# Nanobody replacements against an ArpU family regulator

The target was an ArpU family phage transcriptional regulator from Ligilactobacillus equi.

Target sequence: MIFDEVDQKKTADKVDTFFKKDYERLKVMASVSIGSSSYGERVSESKLNGQEERYTRKAWASQIVEAVQTAINSCDERCKNLLELRYLKNYAVWQVAQNIGYSDSMYHQLRRKACNQFADAFEVVAEPLLGDDSDLHVYK

Starting nanobody, numbered sequentially: QVQLVESGGGLVQPGGRLRLSCAASGFTGDILLWQWYRQSPGTERELVAAIMLFGSRTDYGDSVKGRFTISRDNAKTTVYLEMNSLKPEDTATYYCSALQRAELYWGRGTQVTVSS

Structure prediction before any mutation:
């Protein structure tokens, strides 16, 4: 076997947590306006290294946000649609299920599949950015 | 040992052009972010341009947009800054920086002077 055994349910739960916590934080970091921090006001005596550090963190976060998009786009069409509605557009579970025409049981089966496809793609795409943290799988 | 070396600075007349280079040595693995900063005496260091590993996305300072272009050559582990339509206000020491994992590295700087 060329792959370790994956606990697909726990992997899907870890992916769900990643989107709800880490991804939301990364989106905020990536969207921060940088440059004229006190335009029209007195310039503070803040350290120049502090401003460079803030830009660097923003650029790092924006690359991870883009890697998330790329990983979602690598999933099959139904899985991609679920991930986009649930985690990018922030639809509630019942709204996603209604939009894709699935029962609750069918929704959760597709979510597990989608999250596992995402984990596979994200590990490859995000490895240069996150190293070992790009691996969202939970192994048996 | 990790080292960044800038080159290509010098004296140029207004409206002229220069190409800065920054070559990295001692790095293993990908450079996530290349940046150019500049600083004149008595001023704060300001971002000039940045190029990201993922998506090859670029950012530019407002005062240089349309005039400067950042690019990279991954095979040579080198970043470039093409500076066109140079103005006296562009006179500064230009610093290269590179981000690898959690470490931000800086070069020694190269002087650019735009004077008639």
């Amino acid at each position: 076997m060329i792959f370790d055994e994956v606990d697909q349910k726990k992997t899907a739960d870890k992916v769900d947590t990643f989107f709800k916590k880490d991804y939301e934080r990364l989106k905020v970091m990536a969207s921060v306006s940088i440059g004229s921090s006190s335009y029209g006001e007195r310039v503070s005596e803040s350290k120049l290294n502090g401003q460079e550090e803030r830009y660097t963190r923003k650029a790092w976060a924006s690359q991870i946000v883009e890697a998330v998009q790329t990983a979602i786009n690598s999933c099959d069409e139904r899985c991609k649609n679920l991930l986009e509605l649930r985690y990018l557009k922030n639809y509630a579970v019942w709204q996603v299920a209604q939009n894709i025409g699935y029962s609750d049981s069918m929704y959760h089966q597709l979510r597990r599949k989608a999250c596992n496809q995402f984990a596979d793609a994200f590990e490859v795409v995000a490895e240069p950015l996150l190293g070992d943290d790009s691996d969202l799988h939970v192994y048996k | 040992q990790v080292q960044l070396v800038e080159s290509g600075g010098g004296l140029v007349q207004p409206g002229g052009r220069l190409r800065l280079s920054c070559a990295a040595s001692g790095f293993t693995g990908d450079i996530l972010l290349w940046q150019w900063y500049r600083q004149s005496p008595g001023t704060e260091r300001e971002l000039v341009a940045a190029i990201m590993l993922f998506g090859s996305r670029t950012d530019y300072g407002d005062s240089v947009k349309g005039r400067f272009t950042i690019s990279r050559d991954n095979a040579k582990t080198t970043v470039y800054l093409e500076m066109n339509s140079l103005k006296p206000e562009d006179t500064a020491t230009y610093y290269c920086s590179a981000l690898q994992r959690a470490e931000l590295y800086w070069g020694r700087g190269t002087q650019v002077t735009v004077s008639s």

Nothing was measured; all structures and effects on binding were model predictions.

## 1. L32F, R57L, L104F

In the starting nanobody, the first template, CDR1's L32 touched target L129 and hydrogen-bonded through its backbone to target Q63. CDR2's R57 formed a salt bridge with target E66, and CDR3's L104 grazed target T56. The mutant scored far below the template. It had no reliable pose, perhaps reflecting crowding at position 32 or the lost charge pair.

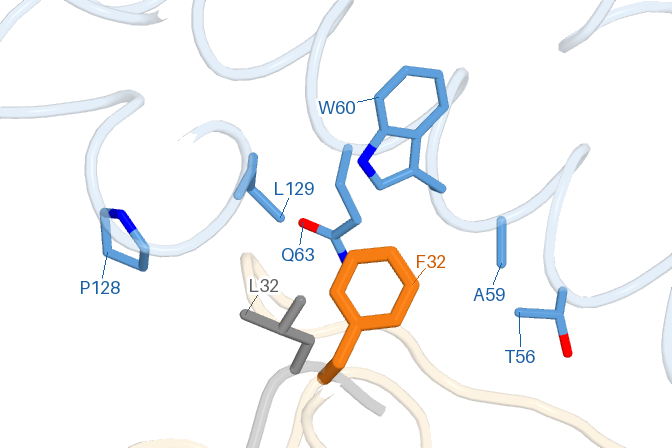
L32F near target W60, Q63 and L129, with the old side chain gray, the new one orange and target residues blue. Only one of the repeated predictions is pictured each time, with dashes for its possible hydrogen bonds; some don't hold up in repeat predictions, and the text doesn't count them.

## 2. L32A, L53Y, L104R

Binder L32 and CDR2's L53 both made backbone hydrogen bonds to target Q63, while binder L104 hardly reached target T56. This mutant was a better predicted binder and became the template. Binder A32 and Y53 kept those bonds and reached target P128, and binder R104 hydrogen-bonded to target T56. Binder L99 gained target W60, and binder R101 gained target P128 and G131, although binder Q35 and W106 lost contacts. The smaller alanine may have let the loops settle closer.

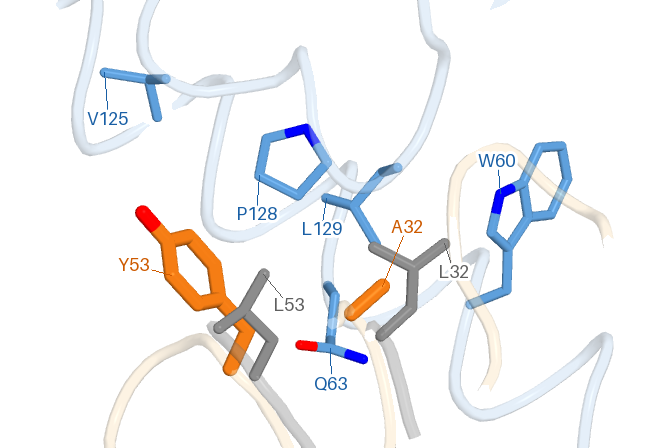
L32A and L53Y near target Q63, P128 and L129.

## 3. A50T, Y53M, R101Y

CDR2's A50 touched target Y55, and binder Y53 met target Q63 and P128. CDR3's R101 formed a salt bridge with target E127. The result was expected to be a much weaker binder. Its Y101 offered target E127 a neutral hydrogen bond, and binder positions 32 and 53 lost their backbone bonds to target Q63. Either change could have contributed.

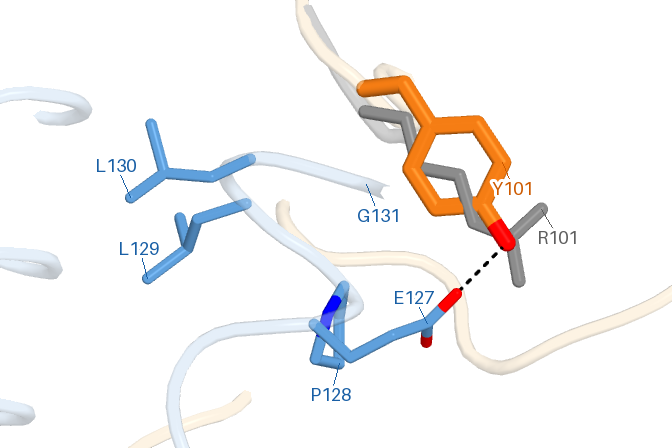
R101Y near target E127, P128 and G131.

## 4. D30E, Y53M, F54I

CDR1's D30 and CDR2's Y53 rested against target P128, while binder F54 spanned target Q63, E66, A67, V125 and L129. Scoring above the template, this mutant took its place. Binder E30 kept its contact, I54 covered less surface, and M53 added target L129 while retaining the Q63 bond. Binder A102 gained a backbone bond to target L129, and binder Q35 and W106 recovered their contacts. Less bulk in CDR2 possibly improved the overall seating.

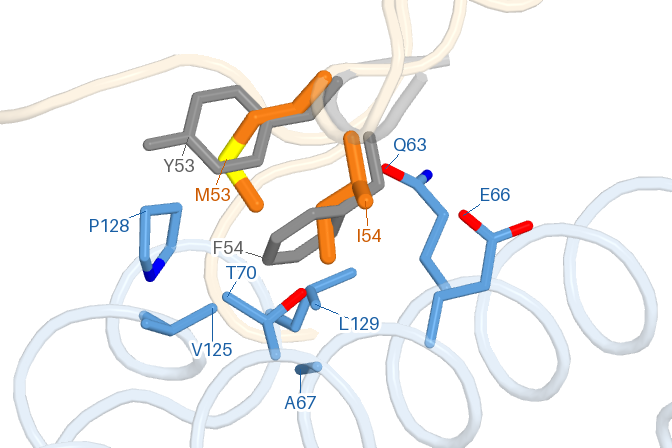
F54I and Y53M near target Q63, A67 and L129.

## 5. R57P, R101L, R104Y

Binder R57 engaged target S62 and E66, while binder R101 and R104 bonded to target E127 and T56, respectively. The mutant was a far poorer predicted binder. Its P57 made no lasting contact, L101 and Y104 kept only packing contacts, and A102 lost its backbone bond. Removing both salt bridges was a plausible cause.

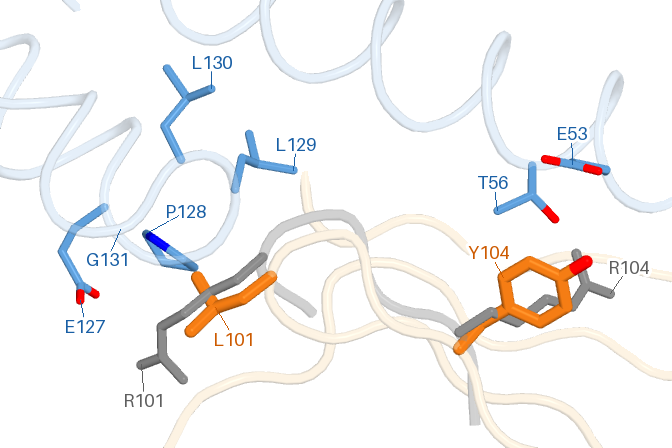
R101L and R104Y near target T56, E127 and P128.

## 6. E30L, L99K, R101Q

Binder E30 touched target P128, CDR3's L99 lay against target T56 and W60, and binder R101 paired with target E127. The combination scored far below the template. No dependable pose emerged. Placing a charge in a hydrophobic contact while removing one from a salt bridge may have been doubly costly.

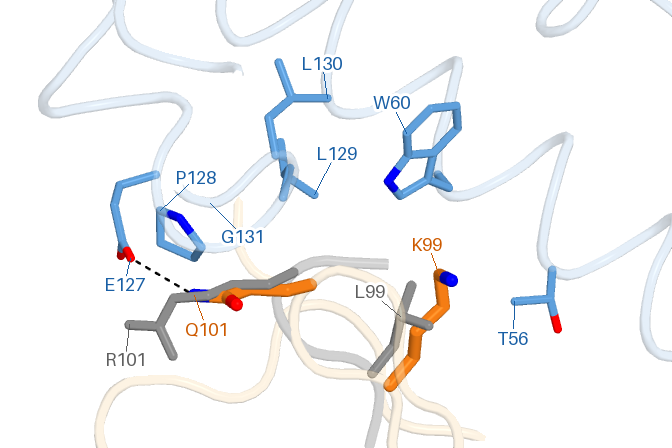
R101Q and L99K near target T56, W60 and E127.

## 7. A32G, R57E, A102G

Binder A32 met target Q63, P128 and L129, binder R57 paired with target E66, and CDR3's A102 bonded to the backbone of target L129. A much weaker binder was expected from these replacements. Both glycines only brushed the target, and binder E57 held no stable contact, probably because target E66 repelled it.

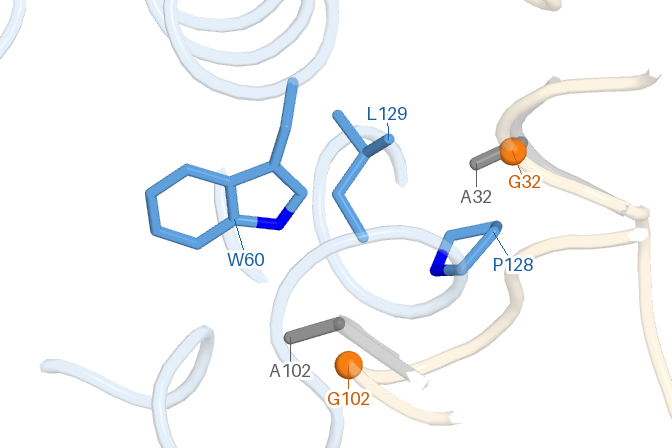
A32G and A102G near target W60, P128 and L129.

## 8. E30S, M52Y, R57K

Binder E30 contacted target P128, CDR2's M52 covered target A59 and Q63, and binder R57 held target S62 and E66. This was a far poorer predicted binder. Its S30 and Y52 kept their partners, but K57 disengaged and A32 lost its bond to target Q63. Lysine preserved the charge but apparently lacked arginine's reach and hydrogen-bonding geometry.

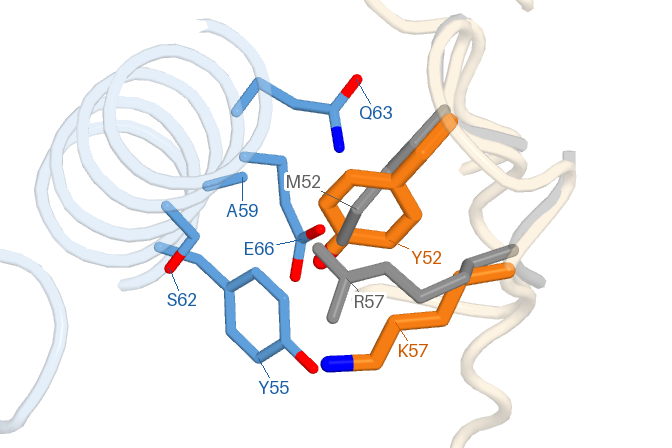
M52Y and R57K near target A59, S62, Q63 and E66.

## 9. D59L, L99F, R104K

CDR2's D59 hydrogen-bonded to target Y55, binder L99 touched target T56 and W60, and binder R104 bonded to target T56. The mutant scored far below the template. Binder L59 still touched target Y55 without the hydrogen bond, while binder F99 and K104 kept their partners. These modest changes did not explain so large a drop.

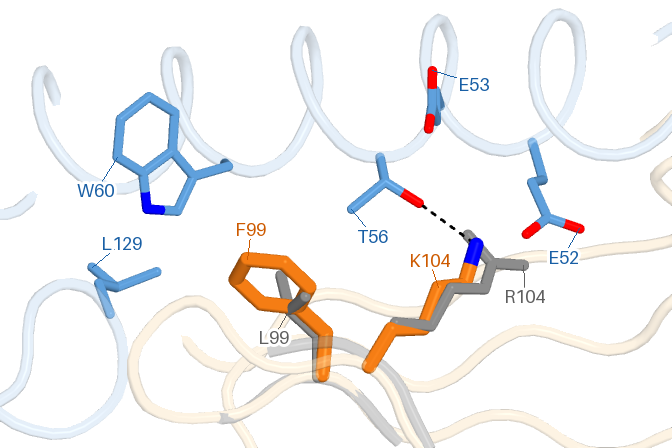
R104K and L99F near target T56 and W60.

## 10. A32N, R57K, D59W

Binder A32 sat against target P128 and L129, with binder R57 and D59 bonded to target E66 and Y55, respectively. The mutant was expected to be a far weaker binder. It could not be placed with confidence, so crowding by the larger residues and loss of polar bonds remained only possible explanations.

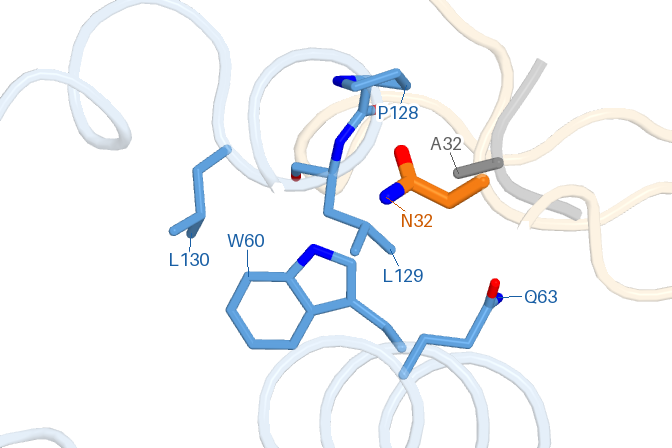
A32N, laid onto the template's pose, near target Q63, P128 and L129.

## 11. E30I, A50T, R101Y

Binder E30 and A50 touched target P128 and Y55, respectively, and binder R101 linked to target E127 and P128. A much poorer predicted binder resulted. Its I30 kept the contact and T50 gained a hydrogen bond to target Y39. However, binder Y101 lacked the salt bridge and backbone bond, and binder A32 released target Q63. The losses seemingly outweighed the gain.

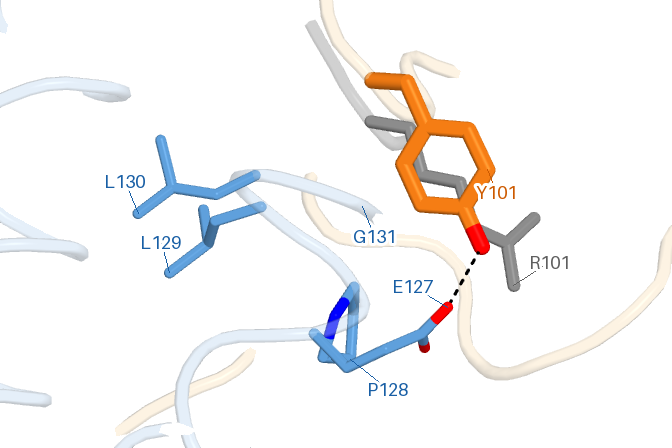
R101Y beside target E127, P128 and G131.

## 12. M53W, I54L, R57K

The backbones of binder M53 and I54 bonded to target Q63, and binder R57 engaged target S62 and E66. This set scored far below the template. Binder W53 and L54 kept their bonds and reached target V125, but binder K57 found no steady partner and A102 lost its backbone bond. Added hydrophobic contact apparently could not compensate.

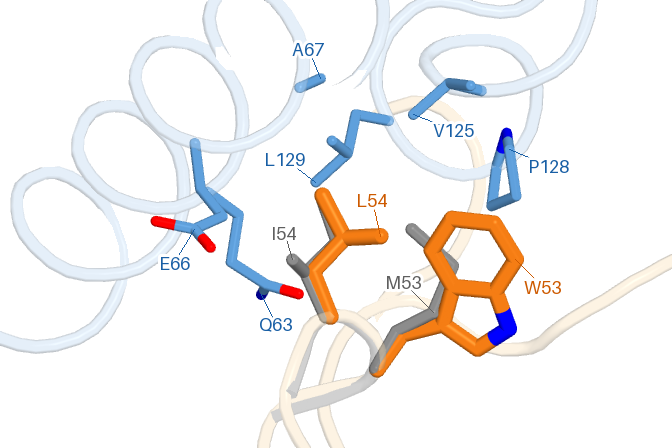
I54L and M53W near target Q63, V125 and P128.

## 13. A32W, M52Q, M53G

Binder A32, M52 and M53 all met target Q63, with target A59, P128 and L129 supplying nonpolar contacts. The mutant was a much poorer predicted binder. Its placement was uncertain. Tryptophan may have overfilled position 32, while removing both methionines would have reduced hydrophobic packing.

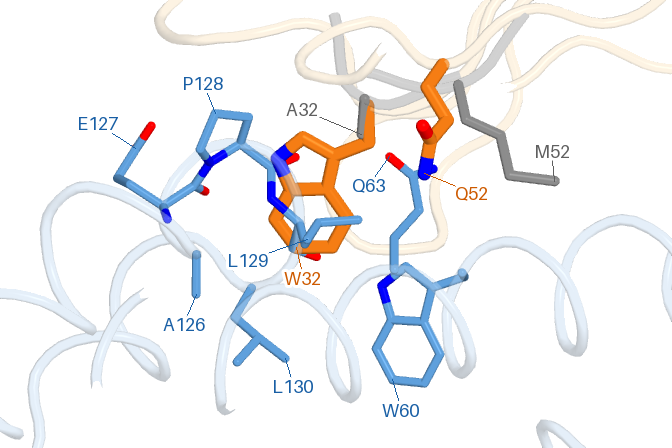
A32W and M52Q, laid onto the template's pose, near target W60, Q63 and P128.

## 14. L33Y, I54L, R101K

CDR1's L33 lay on target T56 and A59, binder I54 touched target Q63, E66 and A67, and binder R101 paired with target E127. The expectation was a far weaker binder. No trustworthy pose was available to explain it. Tyrosine might have crowded the target helix, or lysine might have substituted poorly for arginine.

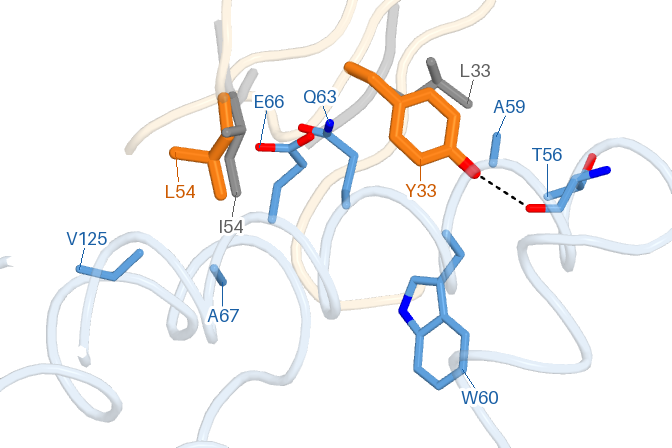
I54L and L33Y near target T56, A59, Q63 and A67.

## 15. M53Y, A102G, R104L

Binder M53 met target Q63, P128 and L129, binder A102 bonded to the backbone of target L129, and binder R104 hydrogen-bonded to target T56. The mutant scored above the template and replaced it. Binder Y53 added a hydrogen bond to the backbone of target V125, binder G102 kept its backbone bond, and binder L104 simply leaned on target T56. The added bond may have helped, although no replacement was tested alone.

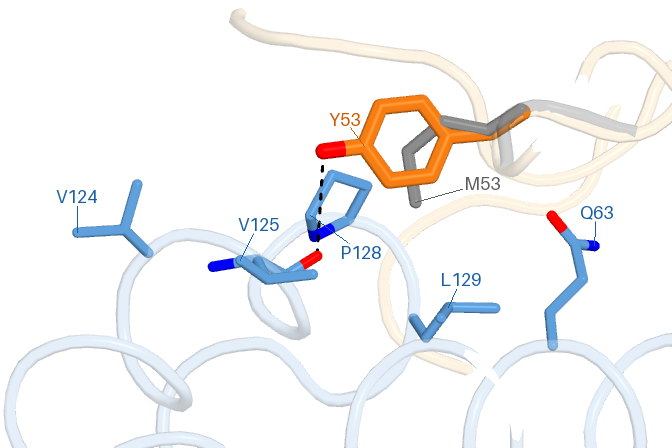
M53Y near target Q63, V125 and P128.

## The best design and its interface

Mutant 15 was the best overall: QVQLVESGGGLVQPGGRLRLSCAASGFTGEIALWQWYRQSPGTERELVAAIMYIGSRTDYGDSVKGRFTISRDNAKTTVYLEMNSLKPEDTATYYCSALQRGELYWGRGTQVTVSS

It carried D30E, L32A, L53Y, I54 in place of phenylalanine (F54I) and A102G, with position 104 back to leucine. It scored far above the starting nanobody, and its interface was predicted with confidence.

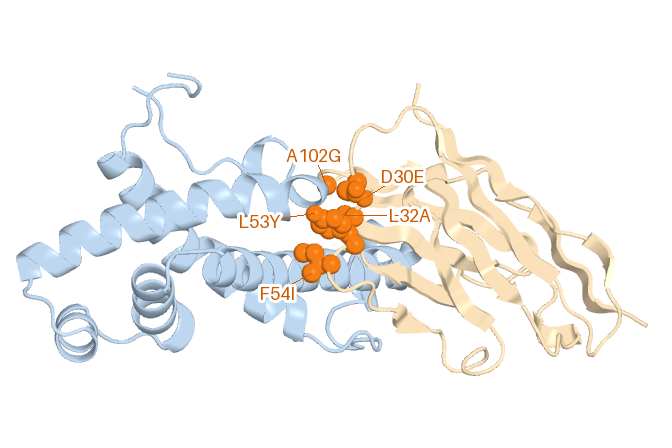
The whole final complex, with the target pale blue, the binder pale orange and side chains differing from the start as orange spheres.

Because replacements always came in groups, the preferences at single positions were inferences. The predictions favored arginines at binder positions 57 and 101, facing target E66 and E127. Every mutant that replaced either, even with lysine, scored far below its template.

They also favored backbone hydrogen bonds from binder positions 32, 53 and 54 to target Q63, best supported by alanine at 32, tyrosine or methionine at 53, and isoleucine at 54. Alanine or glycine at binder position 102 allowed a backbone bond to target L129. Nonpolar binder L33, A50, M52 and L99 covered the target helix from Y55 to Q63, with binder D59 adding a hydrogen bond and position 104 accepting leucine or arginine.

The predictions argued against losing either key arginine, putting glycine, asparagine or an aromatic residue at binder position 32, and gaining hydrophobic contact at the expense of the bonds to target Q63, E66 and E127.